Designing a nanobody against a bacterial TfoX/Sxy family protein

This site mixes oily methionines and aromatic rings with positively charged lysines and arginines. A binder must cover nonpolar surface without stranding the charged groups that it displaces from water. The structures and effects described here are computed, and real binding may differ.

Target: MSNKSEKAQFLQYVLSEVLADIDGISSRAMFGGYGIYKEGIIFAIIADEQLYFKVDQSNRSDYEQYGSHPFVYSQGKTKSTTMSYWELPADIQEDRHEIAKWVEKAYEVSKNRKKNK

Starting nanobody: EVQLVESGGGLVQPGGSLRLSCTASGMSSSDYYMGWYRQAPGNQRELAATISTSGTIEYADSVKGRFTISRDKNTVYLQMNSLKPEDTAVYYCHLGEFLGDGGLYEYWGQGTQVTVSS

Predicted complex (target, then binder):
């Protein structure tokens, strides 16, 4: 089974199952995976067939209590960057009521973030 | 602020070639990727090709073997060969930048029209 089939299958699972009840969701292929947007604002990414949500200090403890970890982007073998997107816990991913709360929080974090450029 | 200046679009016959360029400025980080997305009327904007600062390249299946992306410092080029009518679209330069807060920030060019028609 090809990596391409598995990536497409995982994206479809995220859109049609995990986020099915959430309005305004769209996706776009991007370097290394997919970006997931709510009302045009990226709040999640898919990389290596894992779903990561945007985190800041206001929601970080929610992820830590489930033992989650941030996505680490590797640029070649000698350099990596820790991103502020953390793996969505499996228990939350499978809970339609909880997922809506976590999506809304990640969306608000993404919408209200300050630019550091 | 990040700015993207793109050029190179135009009208070409099927089987022809075009070369797009995009120069980026204002990045706050040395960790970014650039690429090209395209959007035909009535369609969603779709990825065509990307290249990272480390040289890692990805292509959409629909352009593999016909398009070549390359980078020289802050300028990316998309060499488009064997063009087909279905390649007709507005091509947007795109930059994704990783900042110290761990965030991914995206920037878009103004778009350049590529039309493949006899």
């Amino acid at each position: 089974m090809s990596n391409k089939s598995e990536k497409a299958q995982f994206l479809q699972y995220v859109l049609s199952e995990v986020l099915a009840d959430i309005d305004g969701i769209s996706s776009r292929a991007m370097f290394g995976g997919y970006g997931i947007y709510k009302e045009g604002i990226i709040f999640a990414i898919i990389a290596d067939e894992q779903l990561y949500f945007k985190v800041d200090q206001s929601n970080r403890s929610d992820y830590e209590q489930y033992g989650s970890h941030p996505f680490v982007y590797s640029q070649g073998k000698t350099k990596s960057t820790t991103m502020s997107y953390w793996e969505l816990p499996a228990d939350i991913q499978e809970d339609r009521h909880e997922i809506a709360k976590w999506v809304e929080k990640a969306y608000e974090v993404s919408k209200n973030r300050k630019k550091n450029k | 602020e990040v700015q993207l200046v793109e050029s190179g679009g135009g009208l070409v016959q099927p089987g022809g070639s075009l070369r797009l360029s995009c120069t980026a400025s204002g990045m706050s980080s040395s960790d970014y990727y650039m690429g090209w997305y395209r959007q035909a009327p009535g369609n969603q904007r779709e990825l065509a090709a990307t290249i990272s600062t480390s040289g890692t390249i990805e292509y959409a299946d629909s352009v593999k073997g016909r398009f070549t992306i390359s980078r020289d410092k802050n300028t990316v080029y998309l060499q488009m060969n064997s063009l087909k009518p279905e390649d007709t679209a507005v091509y947007y330069c795109h930059l994704g930048e990783f900042l110290g807060d761990g965030g991914l920030y995206e920037y878009w060019g103004q778009g350049t029209q590529v039309t493949v028609s006899s």

Numbering runs sequentially along each chain, not by an antibody scheme. Changed residues belong to the binder, and the residues they touch belong to the target. Each variant is compared with the template, the best design so far.

1. Binder Ser54, in CDR2, only grazes target Gln75. Is changing serine 54 to glutamate a downgrade? Prediction: no, essentially a lateral move, so the template stays. Glu54 rests against Gln75, and binder Ser52 gains a hydrogen bond to it, but these exposed contacts seem to add little.

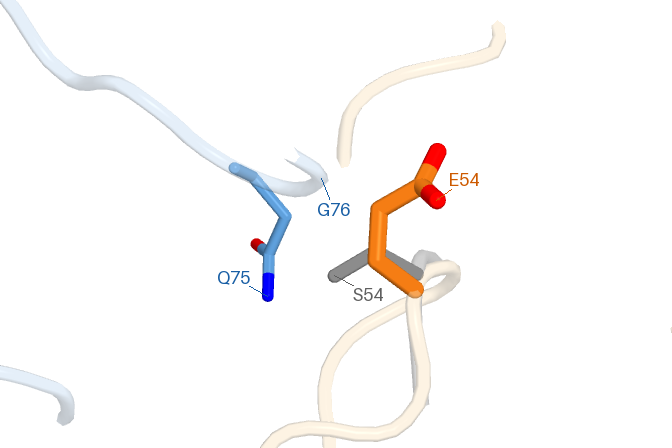
Serine 54 to glutamate near target Gln75 and Gly76, with the old side chain gray, the new one orange and target residues blue. These views use one predicted model apiece and draw its polar contacts as dashes; the text follows the consensus of the predictions, so the two can differ.

2. Ser52 in CDR2 lies against target Phe31, while Leu99 in CDR3 has no steady partner. Does changing serine 52 to tyrosine and leucine 99 to phenylalanine help or harm binding? Prediction: it harms greatly, and both changes are dropped. No reliable bound arrangement emerges. Tyrosine may crowd Phe31, though either change could be responsible.

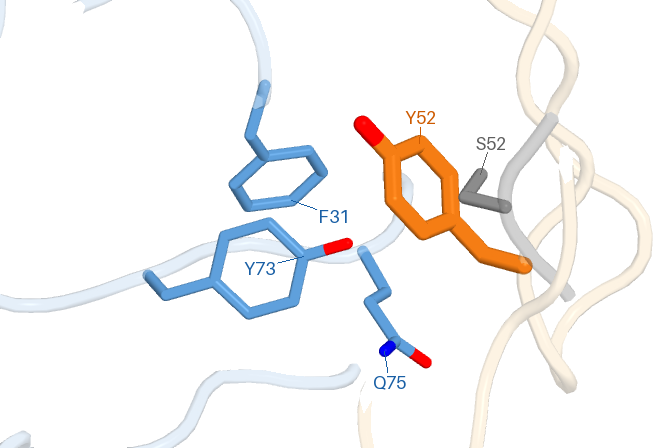
Serine 52 to tyrosine, with target Phe31, Tyr73 and Gln75.

3. Tyr33 in CDR1 contacts target Phe31, and Tyr105 in CDR3 leans on Arg113. With tyrosine 33 to tryptophan and tyrosine 105 to aspartate, does binding match, exceed or fall short of the template's? Prediction: it exceeds it, and this becomes the template. Trp33 covers Met30 as well as Phe31, while Asp105 forms salt bridges with Arg113 and Lys117. Broader nonpolar cover and charge pairing may both contribute.

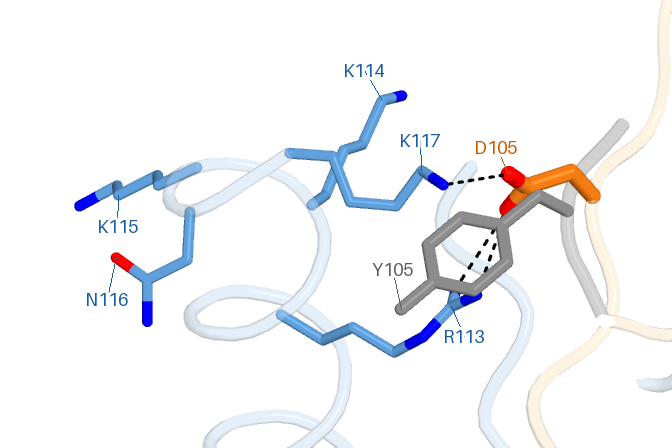
Tyrosine 105 to aspartate beside target Arg113 through Lys117.

4. In CDR3, Gly103 skims target Lys54, Met83, Ser84, Tyr85 and Arg113, and Leu104 touches Met30. Should glycine 103 to leucine with leucine 104 to isoleucine count as a downgrade? Prediction: yes, a large one, and the template stays. The binder has no dependable placement. Losing glycine's flexibility while adding a branch near the neighboring backbone might disturb the loop.

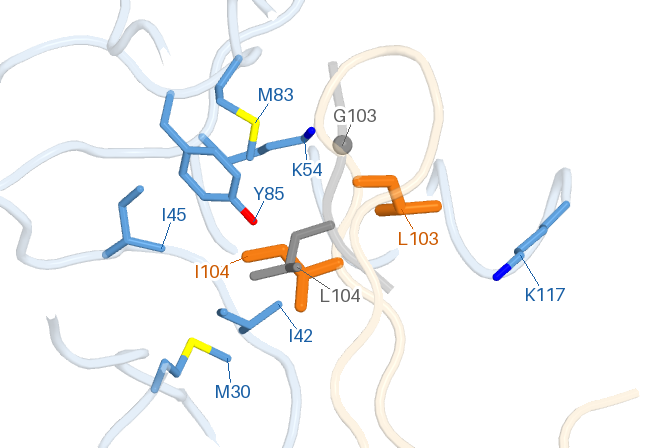
Glycine 103 to leucine and leucine 104 to isoleucine, with target Met30, Ile42, Ile45, Lys54, Met83 and Tyr85.

5. Glu58 in CDR2 hydrogen-bonds to the target's Gly32 backbone, and Phe98 in CDR3 sits against Tyr73 and Met83. Do glutamate 58 to aspartate and phenylalanine 98 to aspartate help or harm? Prediction: they harm severely and are discarded. The complex becomes uncertain. Plausibly Asp58 is too short for its bond, or Asp98 puts charge against an oily surface.

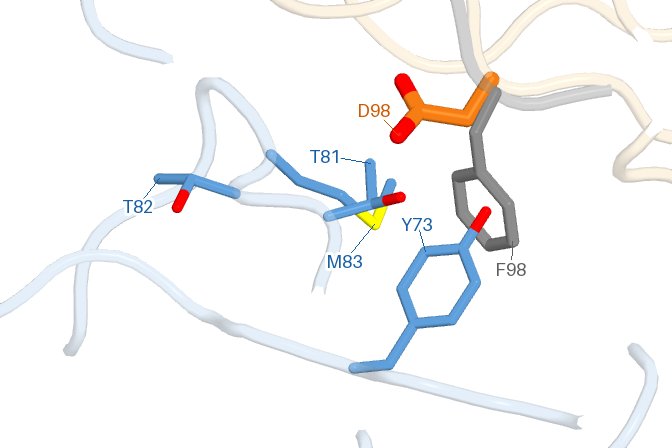
Phenylalanine 98 to aspartate, with target Tyr73, Thr81, Thr82 and Met83.

6. Ser54 brushes target Gln75, Gly76 and Lys77, and Gly103 skims the surface around Ser84. Does a variant with serine 54 to asparagine and glycine 103 to leucine retain the template's binding? Prediction: it falls far short and is set aside. Yet Asn54 hydrogen-bonds to the Gln75 backbone, and Leu103 meets Lys54, Ser84, Tyr85 and Arg113. These contacts do not explain the loss, although both poor variants containing Leu103 cast suspicion on it.

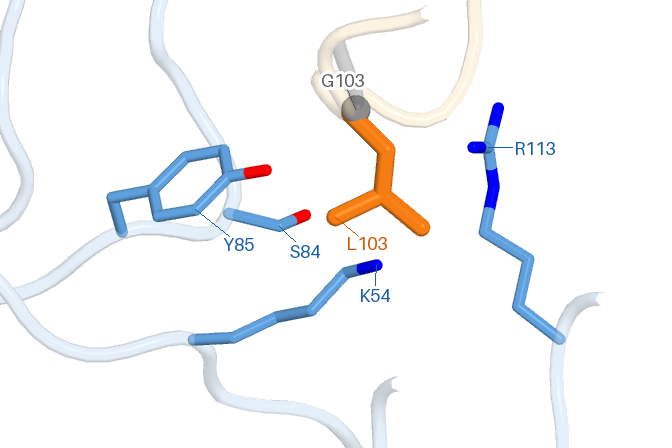
Glycine 103 to leucine among target Lys54, Ser84, Tyr85 and Arg113.

7. Thr56 in CDR2 touches target Phe31, and Leu104 touches Met30. Is threonine 56 to glutamate with leucine 104 to phenylalanine a step down? Prediction: no, an upgrade, and both are carried forward. Glu56 only brushes Tyr73 and Ser74, while Phe104 reaches Met30, Phe31 and Ile42. Binder Trp33 gains a hydrogen bond to Tyr73, and binder Phe98 meets Phe31. Fuller nonpolar packing may help, but the credit cannot be divided here.

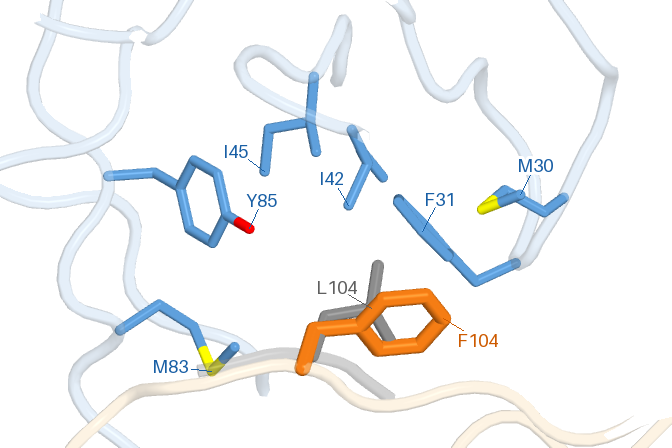
Leucine 104 to phenylalanine, with target Met30, Phe31, Ile42, Ile45, Met83 and Tyr85.

8. Ser54 now rests on target Gln75. Does serine 54 to asparagine alone help or harm? Prediction: neither, really, so serine stays. Asn54 bonds to the Gln75 backbone, but gains are offset elsewhere, including the loss of binder Asp101's salt bridge to Arg113. This points further toward Leu103 as the trouble in variant 6.

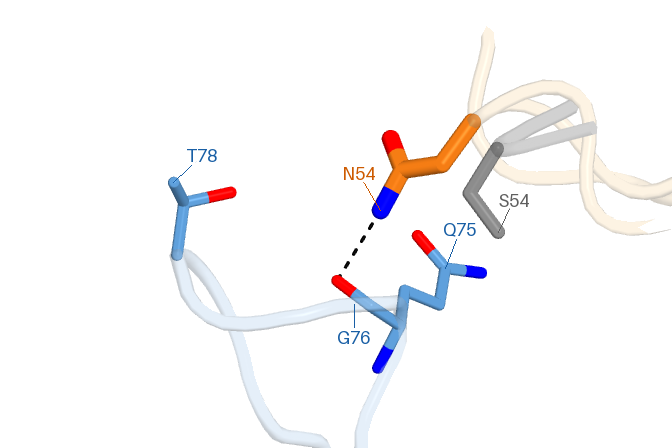
Serine 54 to asparagine near target Gln75, Gly76 and Thr78.

9. Leu99 lies just within reach of target Thr81 and Arg113. Does changing leucine 99 to arginine leave binding level, higher or lower? Prediction: higher, giving a new template. Arg99 itself hardly touches Arg113, so the benefit is probably indirect. Binder Asp31 gains a salt bridge to Lys79, and binder Asp101 contacts Ser84 and Arg113, though Trp33's bond to Tyr73 and Phe98's contact with Phe31 disappear.

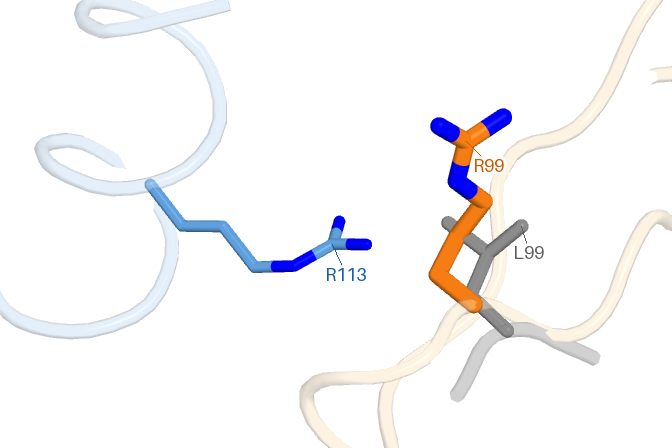
Leucine 99 to arginine near target Arg113.

10. Glu56 now hydrogen-bonds to the target's Gly76 backbone. Is returning glutamate 56 to threonine a downgrade? Prediction: yes, so glutamate remains. Thr56 merely grazes Gln75, although binder Phe98 regains Phe31. Glutamate's reach seems useful in this template, suggesting that it contributed in variant 7.

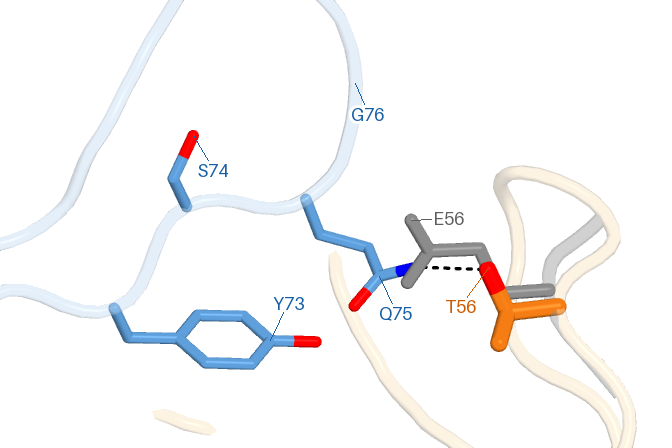
Glutamate 56 to threonine beside target Tyr73 through Gly76.

11. Gly102 and Gly103 in CDR3 both hydrogen-bond through their backbones to target Ser84. Do glycine 102 to asparagine and glycine 103 to lysine help or harm? Prediction: they harm greatly, and neither is kept. No convincing complex forms. The changes may disrupt the backbone pairing, or bring lysine too near the target's positive charges.

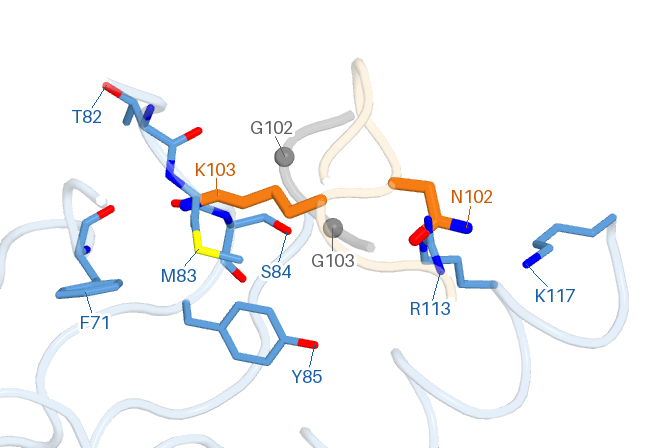
Glycine 102 to asparagine and glycine 103 to lysine, laid onto the template's pose near target Met83, Ser84, Tyr85 and Arg113.

12. Ser28 in CDR1 has no steady partner, while Phe104 nestles among target Met30, Phe31, Ile42, Ile45, Met83 and Tyr85. With serine 28 to leucine and phenylalanine 104 to leucine, is binding retained, exceeded or reduced? Prediction: reduced, and the template stands. Leu28 finds no partner either. Leu104 makes backbone bonds to Tyr85 and Arg113 but packs only against Met30 and Tyr85, probably leaving the patch underfilled.

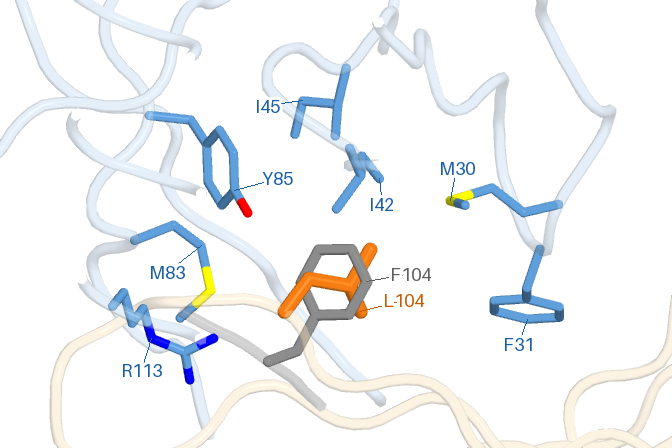
Phenylalanine 104 to leucine, with target Met30, Phe31, Ile42, Ile45, Met83 and Tyr85.

13. Asp31 in CDR1 pairs with target Lys79, and Thr53 in CDR2 makes no lasting contact. Is aspartate 31 to asparagine with threonine 53 to isoleucine a downgrade? Prediction: yes, and both are dropped. Asn31 touches Tyr73 and hydrogen-bonds to Thr81, while Ile53 meets Gln75. These apparently cannot replace the salt bridge and binder Asp101's lost contacts with Ser84 and Arg113.

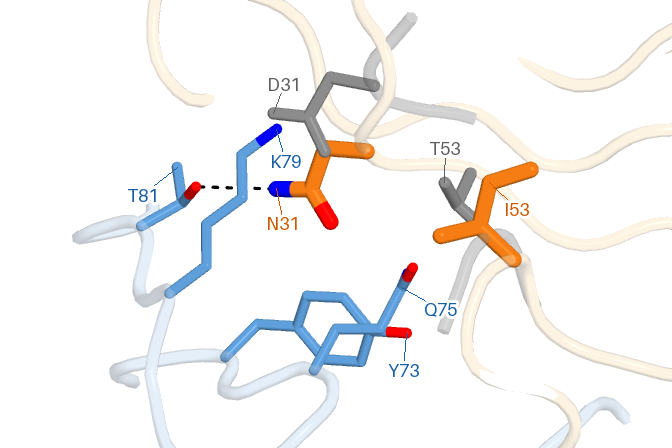
Aspartate 31 to asparagine and threonine 53 to isoleucine, with target Tyr73, Gln75, Lys79 and Thr81.

14. Gly96 in CDR3 has no steady contact, and Phe104 fills the target patch running from Met30 to Tyr85. Do glycine 96 to leucine and phenylalanine 104 to leucine help or harm? Prediction: they help, and this becomes the template. Leu96 covers Met30 and Phe31, while Leu104 takes Met83 and Tyr85. Binder Trp33 also regains its bond to Tyr73. Comparison with variant 12 suggests that Leu96 makes the difference, with two leucines sharing the ring's job.

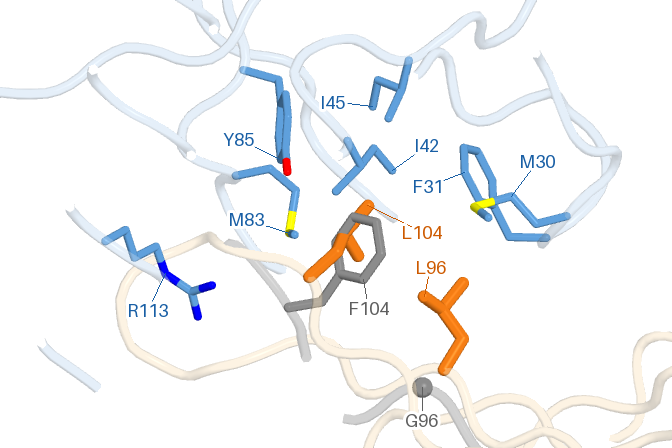
Glycine 96 to leucine and phenylalanine 104 to leucine, with target Met30, Phe31, Met83 and Tyr85.

15. Thr53 now hydrogen-bonds to target Gln75, while Glu56 only skims Tyr73 and Gln75. Does threonine 53 to isoleucine with glutamate 56 to threonine retain the template's binding? Prediction: it retains it, and the template is unchanged. Ile53 leans on Gln75, Thr56 has no steady partner, and binder Tyr59 gains a backbone bond to Lys4. Unlike in variant 10, Glu56 has no hydrogen bond to lose, which may explain the tolerance.

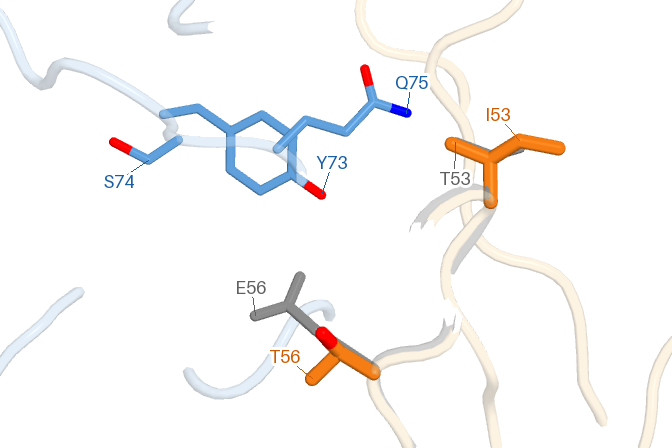
Threonine 53 to isoleucine and glutamate 56 to threonine, with target Tyr73, Ser74 and Gln75.

16. Arg99 sits near the like charge of target Arg113, and Gly103 again skims the surface around Ser84. Is arginine 99 to asparagine with glycine 103 to tryptophan a downgrade? Prediction: no, essentially a lateral move, and it is not adopted. Asn99 touches little, Trp103 lies against Lys54, Ser110 and Arg113, and binder Asp105 loses Lys117. Gains and losses may cancel, but position 103 can evidently accept bulk in this setting.

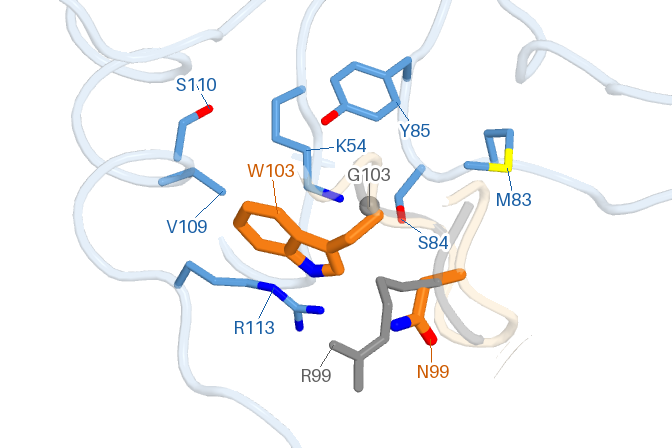
Arginine 99 to asparagine and glycine 103 to tryptophan, with target Lys54, Met83, Ser110 and Arg113.

The best design overall is variant 14, predicted to bind far better than the start, with a confidently modelled interface. It carries Trp33, Glu56, Leu96, Arg99 and Asp105, with Leu104 restored.

Final nanobody: EVQLVESGGGLVQPGGSLRLSCTASGMSSSDYWMGWYRQAPGNQRELAATISTSGEIEYADSVKGRFTISRDKNTVYLQMNSLKPEDTAVYYCHLLEFRGDGGLDEYWGQGTQVTVSS

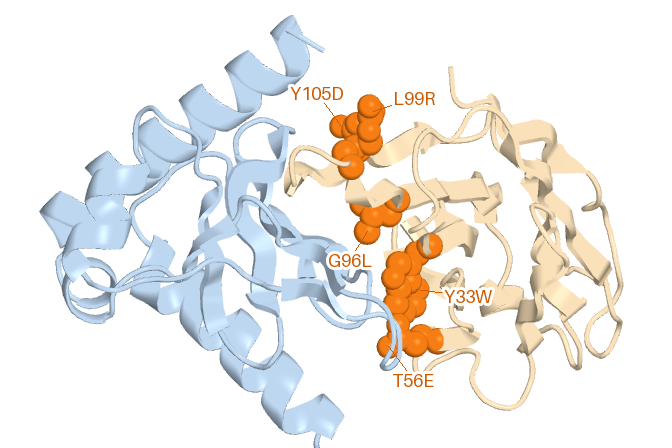
The final complex, with the target pale blue, the binder pale orange and side chains that differ from the start as orange spheres.

The predictions favor a nonpolar center ringed by acids. Binder Trp33, Leu96, Phe98 and Leu104 together cover target Met30, Phe31, Tyr73, Met83 and Tyr85. Around them, binder Asp31 pairs with target Lys79, Asp61 with Lys4, Asp101 with Arg113, Asp105 with Arg113 and Lys117, and Glu106 with Arg28. Binder Tyr37, Glu58 and Gly102 hydrogen-bond to the target backbone at Ala29, Gly32 and Ser84, respectively.

Binder position 54 tolerates several polar side chains, 56 favors glutamate where it can hydrogen-bond, and 99 fares better with arginine than leucine. The predictions discourage leucine at 103 and shrinking Phe104 without filling the space it leaves. Though tested only in paired changes, bulk at 52, shortening Glu58, charge at 98, replacing Gly102 and neutralizing Asp31 also look best avoided.